The binder in these steps covers a largely nonpolar surface on bacterial sulfofructose kinase. The patch consists of an exposed β-strand near the start of the target chain, a histidine-bearing loop just after it, the beginning of a helix and a few nearby leucines. All structures and binding effects described here are computed, and none is an experimental result.

The target sequence: MVVDVLCVGHACYDLAFFVPHHPAPDEKIFSKELVLAGGGPAANAAVAVCRLGGTASFLGYLGKDPFGERHARELEEEGVETSLLVHGEAPTPLAVSLVKPLGGQP

The starting binder, a 63-residue miniprotein: MSEKKEEILRRLARLAERLAERGHDYAFRFKGDRITVFDINSGSMWIISIEDFLKKLEELLSN

At the outset, the binder's first strand pairs with the target's, with backbone hydrogen bonds from binder Tyr26, Phe28 and Phe30 to target Val8, Leu6 and Asp4, respectively. The binder's first helix lies against target Leu6 and Leu59, while binder Asp25 and Ile40 meet target Pro41 and Ala42. Each step edits the working design, the best so far, and is compared with it.

What is the predicted binding outcome of A13G with F30L? Binding is impaired. In the binder's helix, Ala13 brushes target Leu59, whereas glycine makes no steady contact and generally destabilises helices. On the binder's strand, Leu30 only grazes target Asp4, losing the backbone hydrogen bond made by Phe30. Either a looser helix or a frayed strand pairing could be responsible, and neither edit is kept.

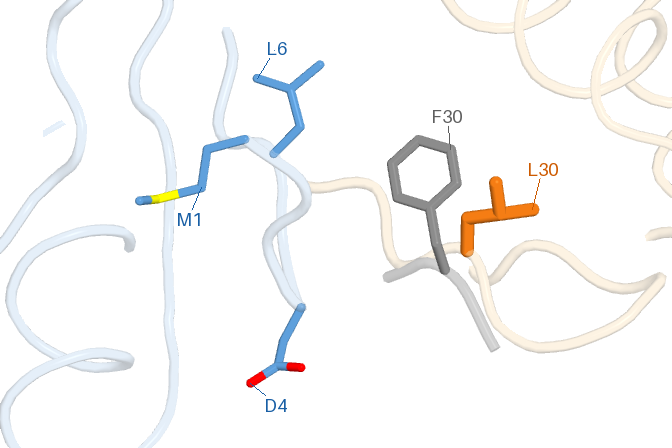
F30L beside target Met1, Asp4 and Leu6, with the old side chain in gray, the new one in orange and target residues in blue. The close-ups each come from a single predicted structure, whose polar contacts are dashed; a bond that most other predictions lack is treated as absent in the text.

Is the L9Y and D25E variant expected to hold the target as well as before? No, it holds less well. Binder Tyr9 retains the leucine's contact with target Leu6 and also reaches target Leu84. The longer Glu25 still bonds to the backbone of target His10 and adds a bond to that of Ala42, but gives up the aspartate's bond to the His10 side chain. Binder Ala20 also loses its bond to His10. Disturbing this loop may outweigh the added packing, and the starting design stays.

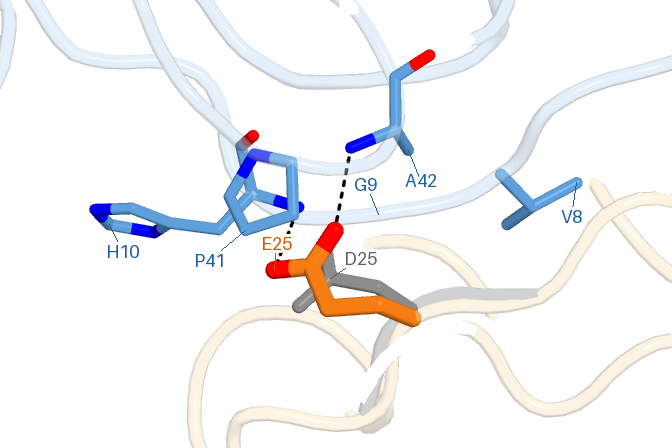
D25E among target Val8, Gly9, His10, Pro41 and Ala42.

Do A27L and F28V reduce the binder's modelled hold? Yes, the hold is reduced. Binder Leu27 rests on target Val5 and Cys7, which alanine hardly reaches. Binder Val28 keeps its backbone bond but packs against target Leu6 instead of Val8. The binder's helix shifts its contacts to include target Gly60 and Tyr61, while binder Phe30 loses its strand bond and Asp25 its bond to the target's His10 side chain. This suggests a less well seated binder, and both edits are dropped.

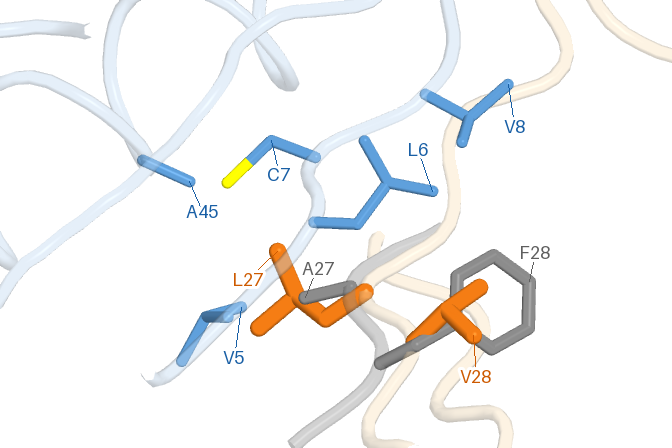
F28V and A27L with target Val5, Leu6, Cys7, Val8 and Ala45.

How do D25M and Y26M affect predicted affinity? It falls sharply. Binder Asp25 hydrogen-bonds to target His10, and binder Tyr26 pairs with target Val8, but the variant cannot be placed reliably, so its contacts are unknown. Methionine lacks aspartate's hydrogen-bonding oxygens and tyrosine's rigid ring, either of which may matter at this end of the strand. The pair is discarded.

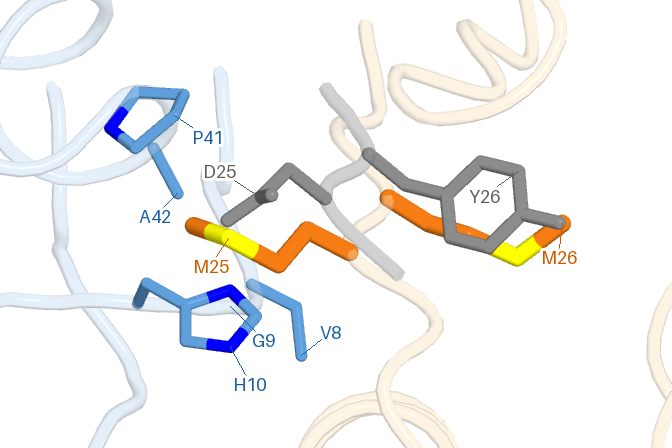
D25M and Y26M laid onto the earlier design's pose, near target Val8, Gly9, His10, Pro41 and Ala42.

What binding outcome is computed for H24K with D25N? Binding improves. Binder Lys24, in the loop before the strand, only skims the target, as histidine does. Binder Asn25 preserves the bond to the backbone of target His10 and the packing against Pro41 and Ala42. The bond to the His10 side chain goes, as does the one from binder Ala20, while binder Leu9 gains contact with target Met1. A neutral amide of aspartate's size may be easier to bury beside nonpolar residues, although the edits' contributions cannot be separated. Both enter the working design.

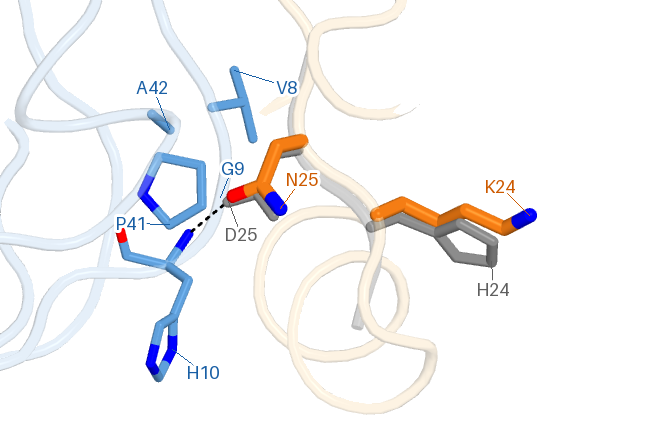
D25N and H24K by target Val8, Gly9, His10, Pro41 and Ala42.

With Y26W and I40Y, does the modelled binder still hold on as well? No, it holds far less well. In the working design, binder Tyr26 pairs with target Val8, and Ile40, in a binder loop, nestles against target Pro41, Ala42 and Ala45. The variant has no dependable placement to compare. Both replacements are bulkier, so crowding is a plausible cause, and neither is retained.

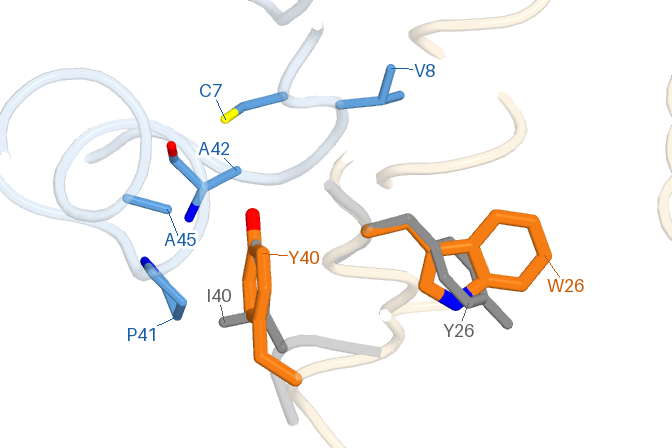
I40Y and Y26W with target Cys7, Val8, Pro41, Ala42 and Ala45.

Might K24R and N25E weaken the predicted hold? Yes, and greatly. Binder Arg24 stays as peripheral as lysine. Binder Glu25 keeps the asparagine's contacts and adds packing on target Gly9 and a bond to the His10 side chain, while binder Leu9 leaves target Met1. These contacts do not explain so large a loss. Glutamate at 25 has now appeared in two poorer variants, hinting that a long, charged side chain fits badly here. The working design keeps Lys24 and Asn25.

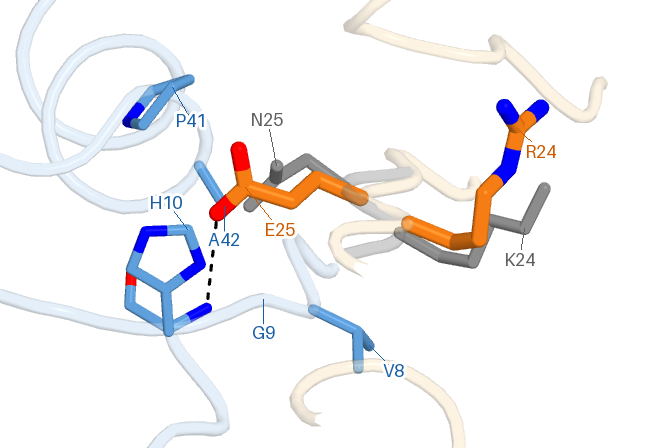
N25E and K24R near target Val8, Gly9, His10, Pro41 and Ala42.

What do A27F and I40M do to computed affinity? It decreases steeply. Unlike alanine, binder Phe27 presses against target Val5, Cys7 and Val49. Binder Met40 touches the same target residues as isoleucine, and binder Leu9 loses target Met1. As with Leu27, extra bulk accompanies a poorer result, perhaps because little room is available beside the paired strands, though the more flexible methionine could also contribute. Both are set aside.

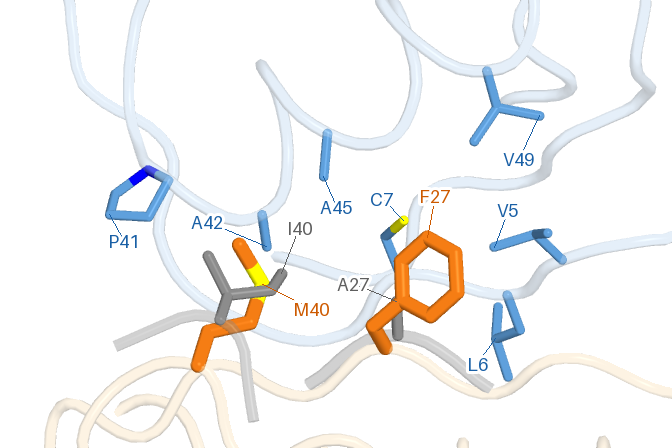
A27F and I40M with target Val5, Cys7, Pro41, Ala42, Ala45 and Val49.

How is binding predicted to change with K5E and F28V? It is impaired. Glu5, in the binder's helix, forms a hydrogen bond to the backbone of target Met1, where lysine has no stable contact. Binder Val28 maintains strand pairing but no longer covers target Val8, although binder Leu9 and Phe30 gain packing on target Leu84 and Leu6, respectively. Both Val28 variants lose the Val8 contact and fare worse, suggesting that phenylalanine's reach matters. The working design is unchanged.

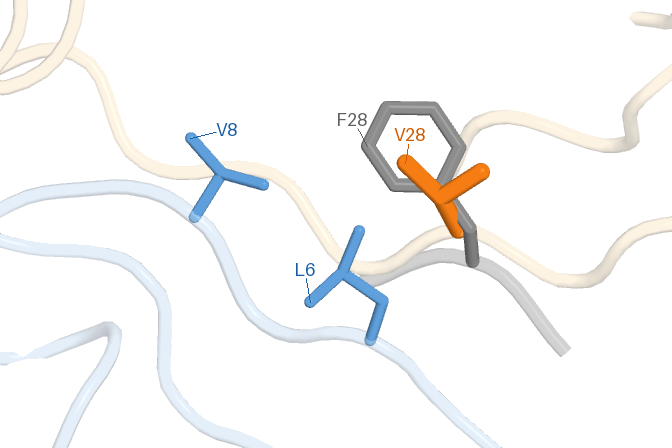
F28V beside target Leu6 and Val8.

Is the A13I and K24N variant predicted to grip as firmly as the working design? No, its grip is weaker. Binder Ile13 packs against target Leu59 and Leu84, well beyond alanine's light touch, while binder Asn24 remains marginal and Leu9 loses target Met1. Isoleucine favors helices less than alanine does, which might offset the new packing. Neither edit carries forward.

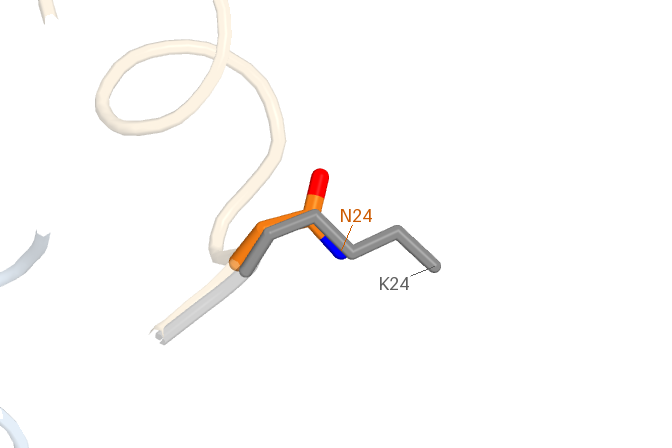
K24N, with no target residue close enough to be drawn.

Would K24E and R29Y loosen the modelled hold? Yes, it loosens. Binder Glu24 reverses a charge but still only brushes the target's loop. On the binder's strand, Arg29 lies against target Val5, whereas Tyr29 lies against Asp4 instead. Losing the Val5 contact or making the binder more negative could account for the result, and the pair is rejected.

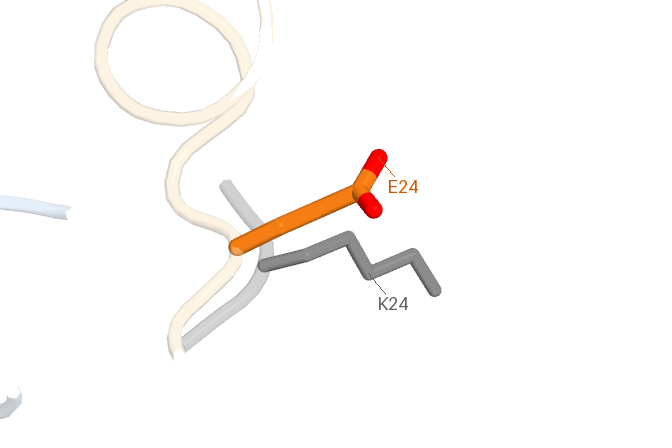
K24E, with no target residue near enough to show.

What effect do K5M and K24V have on expected affinity? It decreases. Binder Met5, like lysine, makes no lasting contact, and binder Val24 scarcely meets the target. Binder Phe30 gains target Leu6 as binder Leu9 loses target Met1. The contacts offer no clear explanation, though both edits put nonpolar groups where the target offers little burial. Both lysines stay.

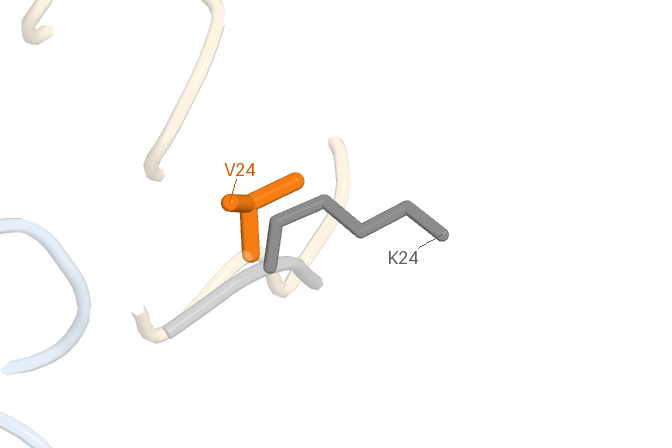
K24V, with no target residue within drawing distance.

What is the modelled binding outcome of L12V with F30M? Binding is impaired. In the binder's helix, Val12 packs against target Leu6, which leucine only grazes. Binder Met30, like Leu30 earlier, loses the backbone bond to target Asp4. Since that bond involves no side-chain atoms, the phenylalanine ring may help indirectly by positioning the strand. Neither edit is adopted.

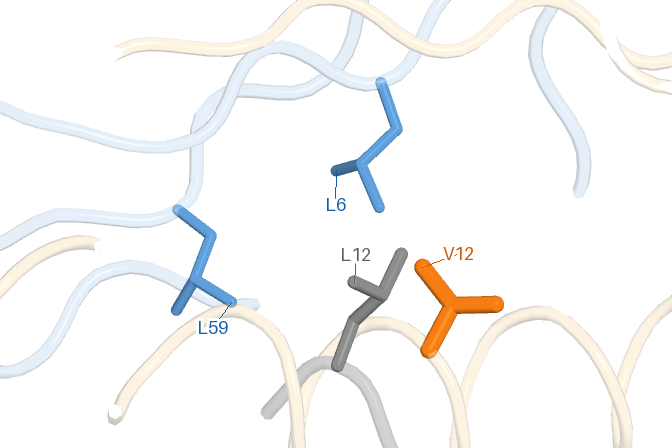
L12V next to target Leu6 and Leu59.

Does the A20H and K24Q variant hold on as well in the prediction? No, it holds less well. Binder Ala20 just brushes target Gly9, but His20 hydrogen-bonds to target His10 and packs against it and Pro93. Binder Gln24 remains peripheral. Binder Ala13, Leu19 and Phe30 gain contacts, and Leu9 loses target Met1. The richer interface leaves the decline unexplained, and the working design stands.

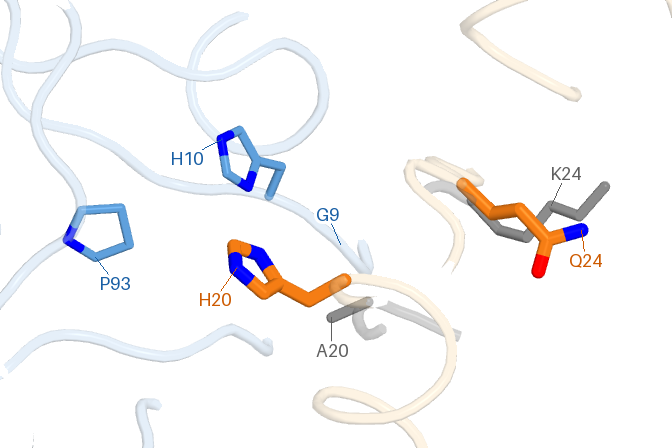
A20H and K24Q with target Gly9, His10 and Pro93.

Do L9I and A20N reduce the computed hold? No, it becomes firmer. Binder Ile9 packs against target Leu84 in place of leucine's contact with Met1. Binder Asn20 rests against target His10 and bonds to it through its own backbone, restoring a link present in the starting design. Together they may seat the helix better at two separated points, though neither can be credited alone. Both join the working design.

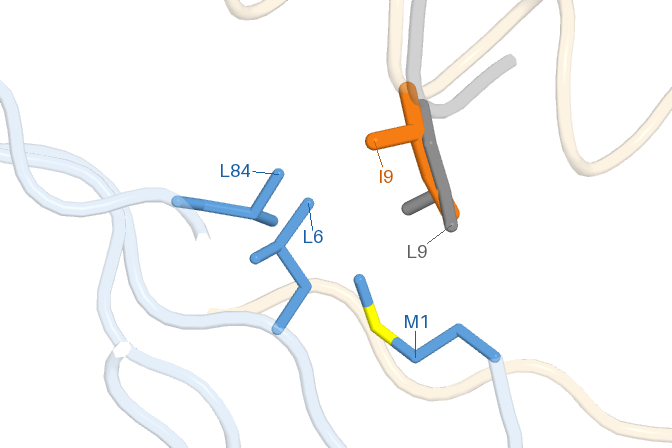
L9I among target Met1, Leu6 and Leu84.

How does predicted affinity respond to L12M and A13Q? It decreases. Both replace binder helix residues that make only glancing contact. Met12 packs against target Leu6 and Val8, and Gln13 against target Leu59 and Leu84, while binder Leu19 and Phe30 also gain packing. Burying a polar amide among leucines may be costly, and since Ile13 also appears in a poorer variant, size may matter too. Both edits are dropped.

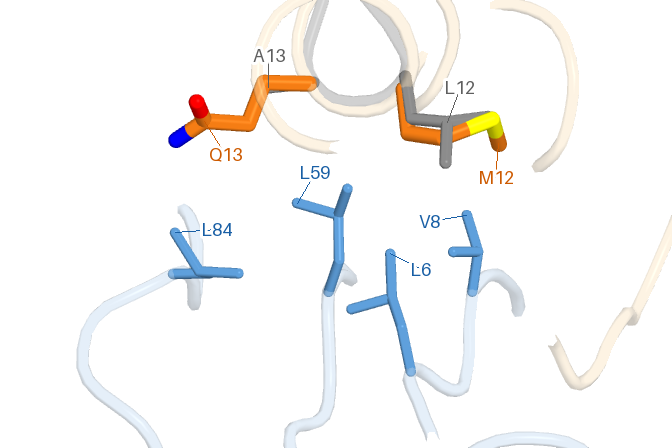
L12M and A13Q with target Leu6, Val8, Leu59 and Leu84.

What binding outcome is expected from E17L with R29K? Binding is impaired. Binder Leu17, like glutamate, has no consistent target contact, and binder Lys29 preserves arginine's packing on target Val5. Binder Ala16, however, loses its contact with target Leu59, so a shift of the neighbouring helix surface may be responsible. The working design remains as it is.

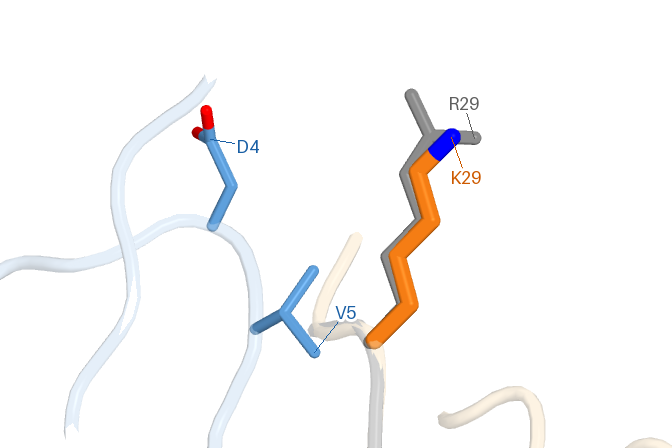
R29K beside target Asp4 and Val5.

The best design overall carries L9I, A20N, H24K and D25N. It is predicted to bind far better than the starting design, with a confidently modelled interface.

Its sequence: MSEKKEEIIRRLARLAERLNERGKNYAFRFKGDRITVFDINSGSMWIISIEDFLKKLEELLSN

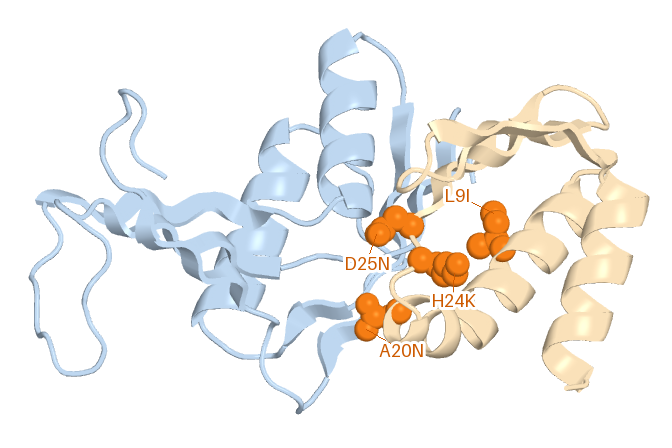
The whole final complex, with the target in pale blue, the binder in pale orange and side chains that differ from the start as orange spheres.

For this target, the predictions favor an intact strand pairing from binder Tyr26, Phe28 and Phe30 to target Val8, Leu6 and Asp4. They favor keeping those aromatic side chains, with a small alanine at binder position 27 and Arg29 lying over target Val5. Around target His10, Pro41 and Ala42, they favor compact, neutral asparagines at binder positions 20 and 25, with Lys24 alongside and the branched, nonpolar Ile40 against the target's helix. On the binder's own helix, the preferred arrangement has Ile9 against target Leu84 and Ala16 against target Leu59, with Leu12 and Ala13 left alone.

The predictions disfavor variants with longer side chains at binder position 25, extra bulk at 13 or 27, valine at 28, or replacements at 26, 30 or 40. Because every edit is tested with a partner, these preferences are inferences. Added contacts often accompany weaker predicted binding, so a close fit that preserves the strand pairing appears to count for more than touching additional surface.